Mutating a minibinder against QueD

The target is 6-carboxytetrahydropterin synthase QueD from an unclassified Candidatus Micrarchaeota, possibly just one domain of it: MPSVKIYKVKTISCAHKLGLPYKSKCNEIHGHNYKIEVWAEGELNTEKMVLDYSIIGETIEMYDHKFLNDLFQPATSEMFACELLRELKKRARKANPTAKFIVRVWETGSSYAEATW

The starting design was an 80-residue minibinder: QRRLSPAAREAEQWRYGIRLAGEYGERAAAEGDERSLDRYARRAVRALRRRGRDQPKLLDFVRDSARDSGRRELERRRAQ

Co-folded model of the target and the binder:
């Protein structure tokens, strides 16, 4: 059975703040338009898909228009990528337990965090 | 009697503003043309101001986010 990789990207709007132990403007609430890229790789399921793209899109949309600190902490881009991985794995379990994910979270046009499972 | 700390009040203002940005973006997209994006973003800002939520950073983010959210939704609808 070949391993197949698929990709989806979405942009969402979120606000957050960090809790750094030193003075920083990041400790004040501010917003970002996050670009979220997801790669999913695995064996084809019975529908000959790795995963329905809508599962990926809906998982990302759970965080659109949210204050991230209500959903996970600390609300760093690194932890956002980890949070999305956790949700993707949970939602994909029935559809394709072989699916593995890479998540890239762009906080700005020049900076991202990436997590894999 | 419940009293919000300054930090909790600020977070509540951001939660409300972010939700409004999404709602007004959706309304703008429902009009079906790009000219509505700016109009509805300004309406979202005005709604915040009428409720005393007029911090410049929040208002700027809500305006930009409403426009961006509406543009994304408008493009999604046109691709269908």
């Amino acid at each position: 059975m070949p391993s197949v990789k698929i990709y989806k990207v979405k942009t969402i709007s979120c606000a957050h703040k960090l809790g750094l132990p030193y003075k920083s403007k990041c400790n004040e609430i501010h917003g970002h338009n996050y670009k979220i890229e997801v790669w999913a790789e695995g064996e084809l399921n019975t529908e000959k898909m790795v995963l329905d793209y809508s599962i990926i899109g809906e998982t990302i949309e759970m965080y659109d228009h949210k204050f991230l600190n209500d959903l996970f902490q600390p609300a760093t881009s690194e932890m956002f990528a980890c949070e999305l991985l956790r949700e993707l794995k949970k939602r994909a379990r029935k559809a394709n337990p072989t699916a593995k994910f890479i998540v890239r979270v762009w906080e700005t046009g020049s900076s991202y965090a990436e997590a894999t499972w | 009697q419940r009293r919000l700390s300054p930090a909790a009040r600020e977070a509540e203002q951001w939660r409300y503003g972010i939700r409004l940005a999404g709602e007004y973006g959706e309304r703008a997209a429902a009009e079906g043309d790009e000219r509505s994006l700016d109009r509805y973003a300004r309406r979202a800002v005005r709604a915040l101001r009428r409720r005393g939520r007029d911090q410049p950073k929040l208002l700027d983010f809500v305006r930009d986010s409403a426009r961006d959210s509406g543009r994304r939704e408008l493009e999604r609808r046109r691709a269908q």

The site took in the target's strand residues Thr11 to Ala15 and His30 to Asn33, loop residues Glu28, Ile29 and His65 to Phe67, and the helical Asp70. The binder met it with helices 1 and 3. Each round mutated the current lead, the best design up to that point. All structures and outcomes here were computed, not measured in an assay.

Round 1. Following F61L, the binder was predicted to bind far more weakly. Phe61, on its helix 3, had rested against the target's Gly31 and His32, whereas the leucine variant could not be placed with confidence. Glycine leaves the backbone exposed, and a flat ring probably covers such a surface better than a branched side chain. The starting design stayed in front.

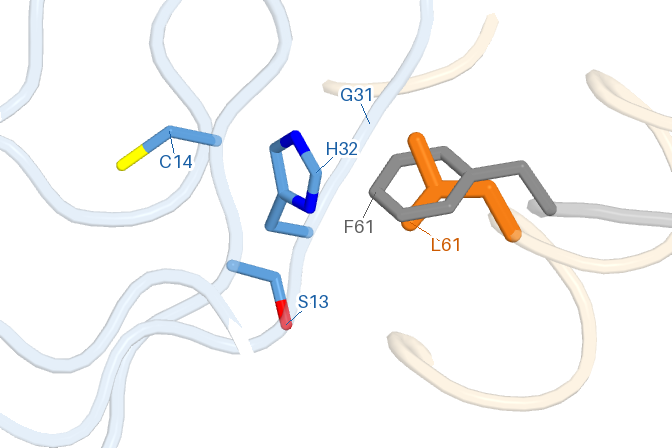
F61L beside target Ser13, Cys14, Gly31 and His32, with the old side chain gray, the new one orange and target residues blue. Each close-up shows one of several predicted models, with close polar atoms joined by dashes; the text counts only contacts that most of the models share.

Round 2. Together, A8E, G25A and Q55L gave a predicted affinity gain and became the current lead. None of these positions, two on helix 1 and one in a loop, touched the target consistently before or after. Elsewhere, binder Ser65 gained a hydrogen bond to target His65, and binder Ser69 one to target Ser13. Binder Phe61 lost touch with target His32, and binder Arg72 lost its salt bridge to target Asp64. Alanine in place of glycine may have steadied the helix, but no mutation could be credited individually.

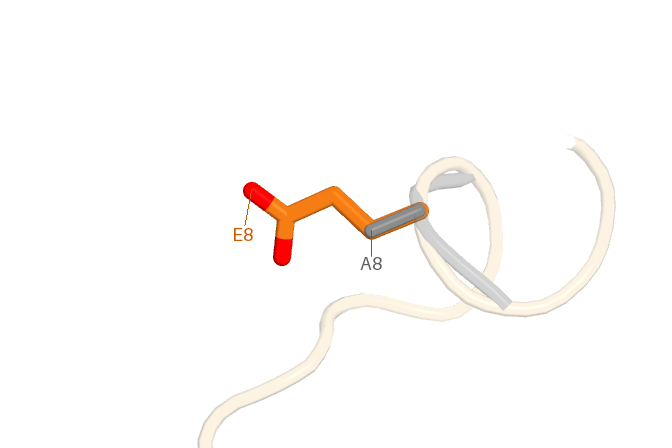
A8E, with no target residue close enough to draw.

Round 3. With K57S, the binder was expected to hold the target about as tightly as the current lead did. Lys57, on helix 3, had formed a salt bridge with target Glu28 and a hydrogen bond to the backbone of target Ile29. The short serine made no lasting contact, which suggests those polar links contributed little, as often happens when water competes for them. The lead kept its lysine.

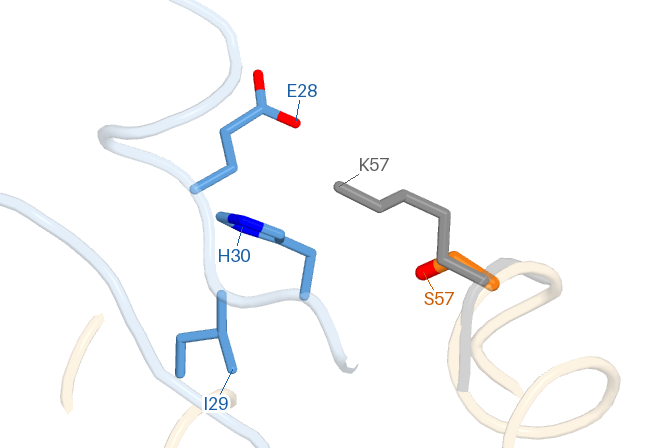
K57S near target Glu28, Ile29 and His30.

Round 4. The W14T form performed worse than the current lead in the prediction and was dropped. Trp14, on helix 1, had spread across the target's Ala15, Ile29 and His30. Threonine kept Ile29 and reached Phe67 but let go of Ala15 and His30, so it was probably too small for the patch. The binder also lost the salt bridge from Lys57 to target Glu28. A new one from its Glu10 to target Lys17, and Phe61's return to target His32, did not make up the difference.

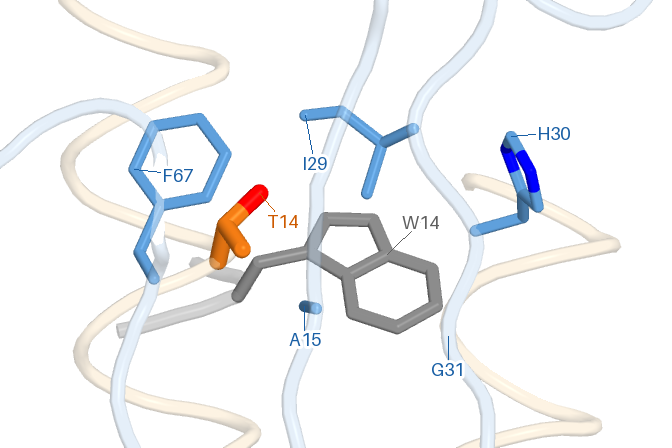
W14T among target Ala15, Ile29, His30, Gly31 and Phe67.

Round 5. When I18Y was made, the modelled binding became far worse. Ile18, a helical turn beyond Trp14, had nestled against the target's Ala15, His65 and Lys66. With tyrosine there was no reliable model of the complex, plausibly because the long, rigid ring did not fit that space. The mutation was discarded.

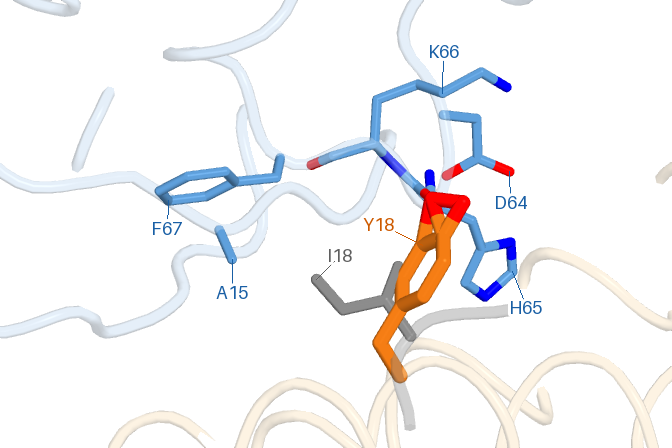
I18Y beside target Ala15, Asp64, His65, Lys66 and Phe67.

Round 6. Following D68S, predicted binding was about as strong as before. Asp68, on helix 3, had hydrogen-bonded to target Asn33, which serine only grazed, while binder Phe61 regained target His32. That hydrogen bond appeared dispensable, but removing it brought no advantage, and the lead was unchanged.

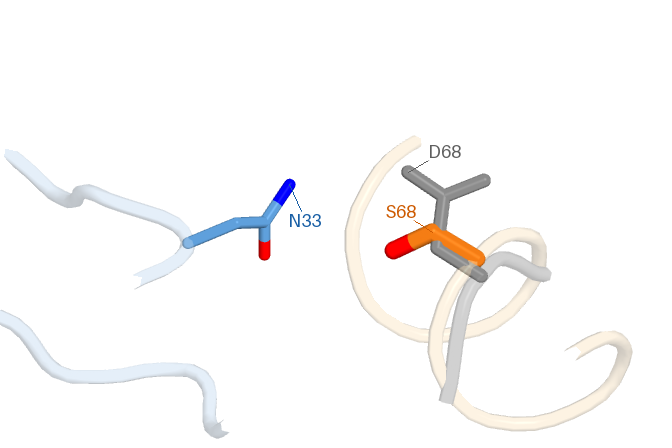
D68S next to target Asn33.

Round 7. The combination of R15Q, K57V and R72K brought a large predicted affinity loss and was set aside. Arg15, on helix 1, had lain against target Phe67 and formed a salt bridge with target Asp70. On helix 3, Lys57 had engaged target Glu28 and Ile29, and Arg72 had leaned on target Thr11 and hydrogen-bonded to its backbone. The variant had no trustworthy placement. Round 3 made the loss of Lys57's contacts an unlikely cause, but the three mutations could not be separated.

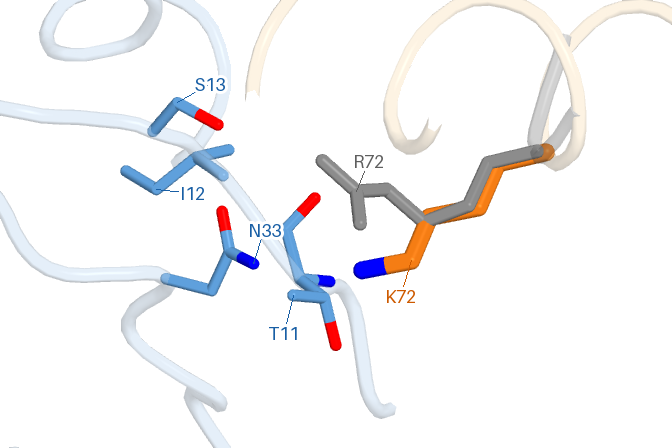
R72K, with the variant laid onto the earlier design's pose, near target Thr11, Ile12, Ser13 and Asn33.

Round 8. With W14V, G22T and R72L, the binder was predicted to hold the target far more loosely, and no convincing complex emerged. Valine removed the broad ring from the target's Ala15, Ile29 and His30. Threonine added bulk on helix 1 where Gly22 had just brushed target His65, and leucine's side chain could not replace Arg72's hydrogen bond to target Thr11. The first change echoed round 4, though any of them may have contributed. None was kept.

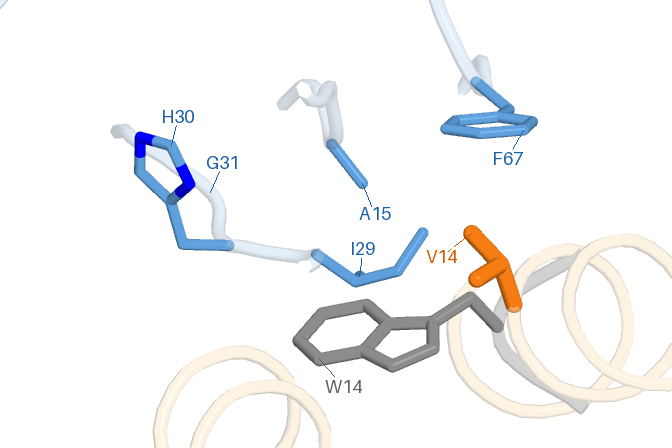
W14V among target Ala15, Ile29, His30, Gly31 and Phe67.

Round 9. The I18L form outperformed the current lead in the prediction and replaced it. Isoleucine had touched the target's Ala15, His65 and Lys66. Leucine kept the last two and met Cys14 and Phe67 in place of Ala15, while binder Phe61 settled back onto target His32. Leucine is the same size but branches farther from the backbone, which probably let it reach nonpolar surface without the bulk of tyrosine.

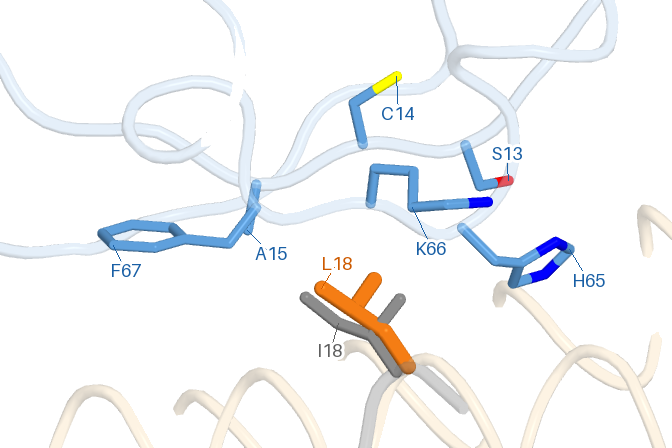
I18L surrounded by target Ser13, Cys14, Ala15, His65, Lys66 and Phe67.

Round 10. Once R15M was made, the binder was expected to bind far worse, and its position on the target became uncertain. Arg15 had both packed against target Phe67 and paired with target Asp70. Methionine offers a long nonpolar chain but no charge, so packing alone was apparently not enough here. Arginine stayed.

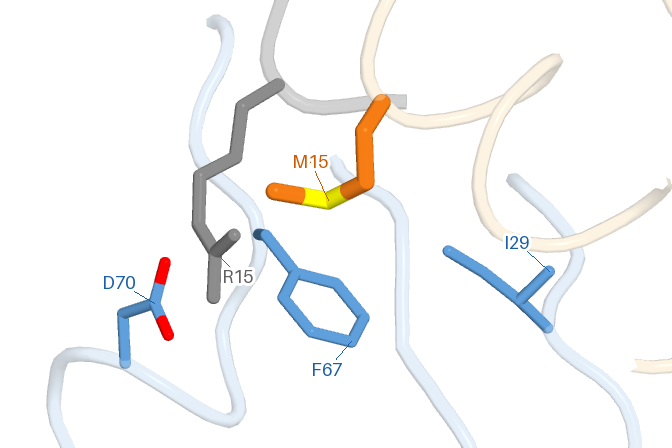
R15M near target Ile29, Phe67 and Asp70.

Round 11. Following E26K, computed binding was essentially unchanged. Neither the glutamate nor the lysine at this helix 1 position engaged the target consistently, so the reversed charge presumably had little to act on. The current lead stood.

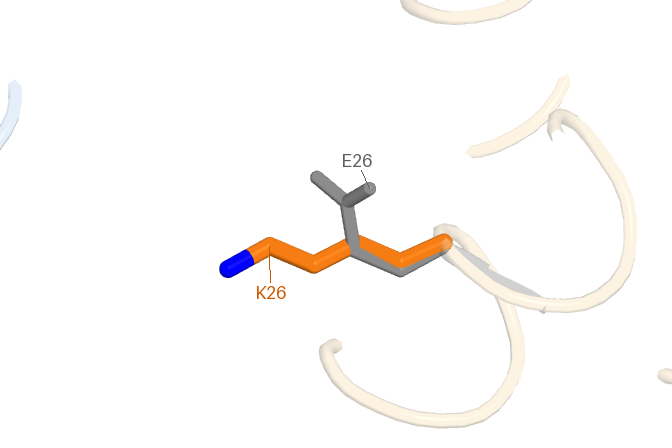
E26K, with no target residue near enough to show.

Round 12. R53Y gave a predicted affinity gain and was carried forward as the current lead. This binder loop position had no persistent contact with the target as either arginine or tyrosine, so the contacts did not explain the result. An effect on the binder's own fold was one possibility.

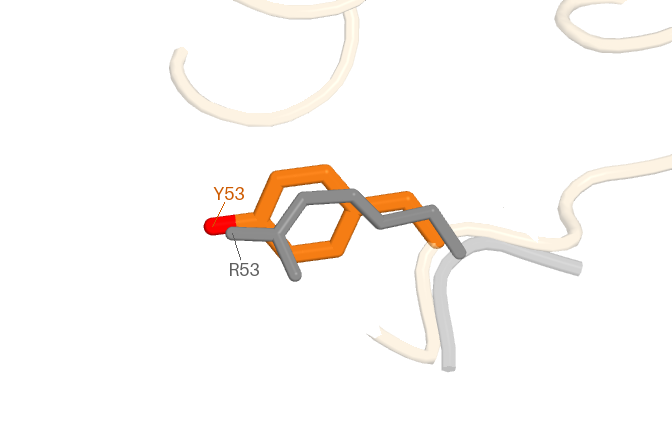
R53Y, with no target residue within drawing range.

Round 13. With L18D, the binder was predicted to grip the target far more loosely. In the current lead, Leu18 touched the target's Cys14, Ala15, His65, Lys66 and Phe67. Aspartate retained only His65, with a backbone hydrogen bond, and binder Phe61 came away from target Ser13 and His32. A short, charged side chain was likely a poor exchange for that nonpolar packing, and leucine was retained.

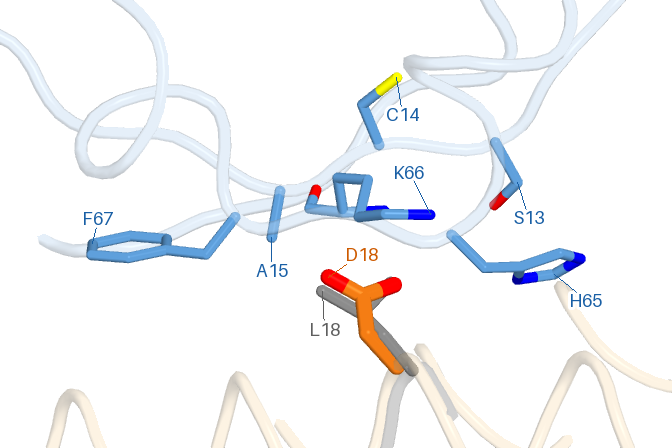
L18D amid target Ser13, Cys14, Ala15, His65, Lys66 and Phe67.

Round 14. The form carrying E10Y, A21Y and G22Q fared far worse than the current lead in the prediction and was dropped. On helix 1, Glu10 had rested on target Ile29, while Ala21 and Gly22 had skimmed target His65. All three replacements were larger, and the variant could not be positioned reliably. Crowding near His65 was a reasonable guess, but no mutation was tested alone.

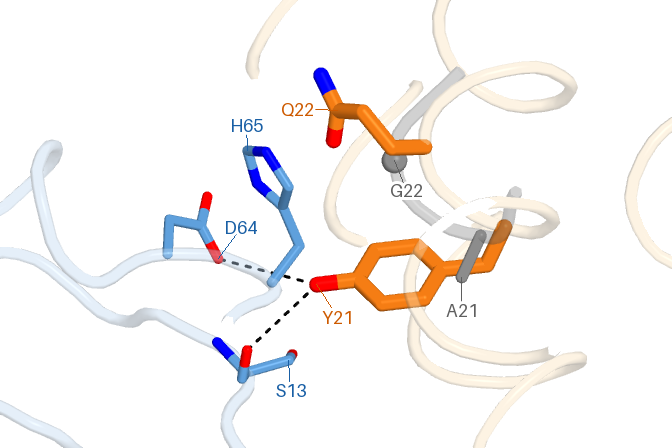
A21Y and G22Q near target Ser13, Asp64 and His65.

Round 15. When R15K was made, the modelled binding was worse. Like arginine, lysine packed against target Phe67 and formed a salt bridge with target Asp70, so the contacts alone did not account for the decline. Arginine's flat guanidinium group may suit an aromatic ring and a carboxylate better than lysine's compact amine. The loss was smaller than with methionine, suggesting that charge supplied part of what was needed. The lead kept Arg15.

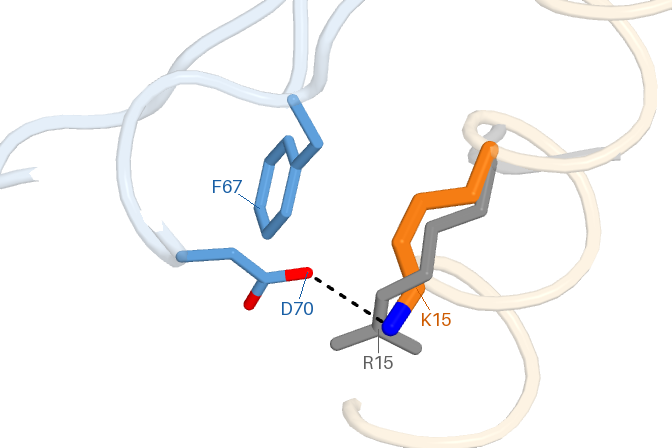
R15K beside target Phe67 and Asp70.

Round 16. Following E10D, L18S and G22N, the binder was predicted to bind far more weakly. The shorter Asp10 hardly reached target Ile29, where Glu10 had packed. Ser18 kept only His65 from leucine's patch on the target, and Asn22 pressed on that same histidine, which glycine had merely brushed. Binder Phe61 also lost target His32. Round 13 made the loss of Leu18 a likely contributor, though it was not isolated here. The variant was discarded.

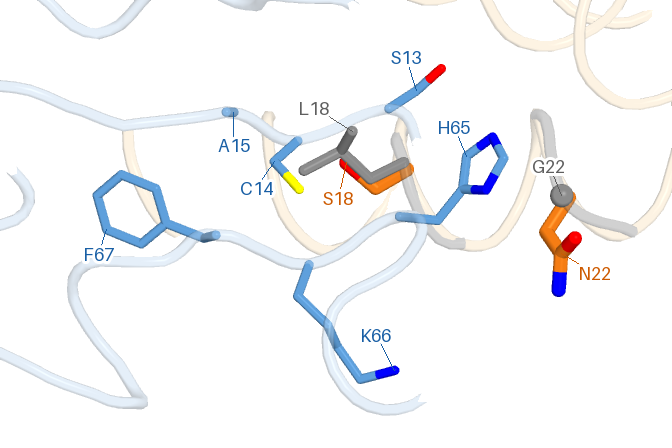
L18S and G22N near target Ser13, Cys14, Ala15, His65, Lys66 and Phe67.

Round 17. A7E came out at predicted parity with the current lead. Ala7, early in helix 1, had made no regular contact. Glutamate formed a salt bridge with target Lys17, and binder Ser69 picked up a hydrogen bond to target Ser13. As in rounds 3 and 6, polar contacts at the margins seemed to count for little, and the mutation was not adopted.

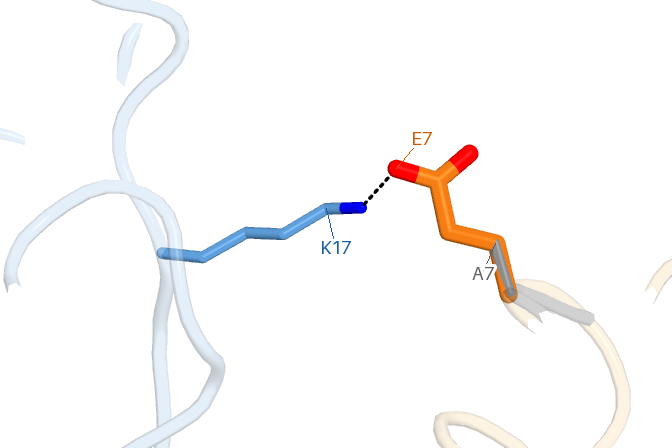
A7E next to target Lys17.

The best design was the one from round 12, carrying A8E, G25A, Q55L, I18L and R53Y. Its interface was modelled with confidence, and it was predicted to bind far better than the start.

Its sequence was: QRRLSPAEREAEQWRYGLRLAGEYAERAAAEGDERSLDRYARRAVRALRRRGYDLPKLLDFVRDSARDSGRRELERRRAQ

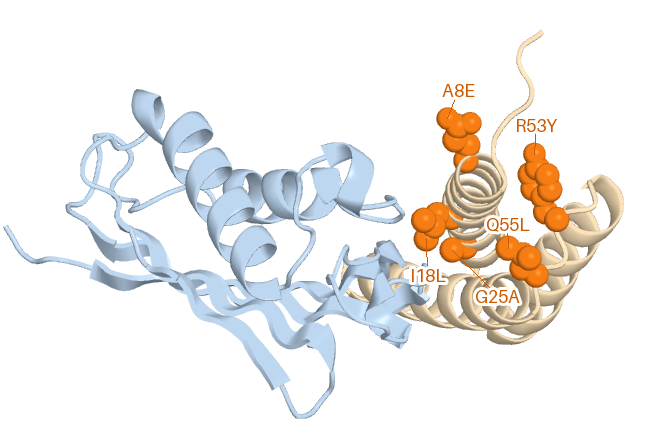
The final complex, with the target pale blue, the binder pale orange and side chains that differ from the start as orange spheres.

For this target, the predictions favor an interface carried by binder positions 14, 15, 18 and 61. Position 14 wants a broad ring, tryptophan, over the target's Ala15, Ile29 and His30. Position 15 wants arginine against target Phe67 and Asp70, with lysine a weaker substitute. Position 18 wants a medium-sized nonpolar side chain, leucine ahead of isoleucine, between the target's Cys14 and Ala15 and its His65 to Phe67 loop. Position 61 wants phenylalanine over target Gly31 and His32.

The predictions argue against shrinking the rings at binder positions 14 and 61, removing the charge at 15, or putting tyrosine or aspartate at 18. Keeping Glu10 and Arg72, and leaving Ala21 and Gly22 small, looks prudent, although these were only changed in combinations. Adding or removing peripheral polar contacts at positions 7, 57 and 68 made little computed difference, while some changes without direct target contact, such as R53Y, helped.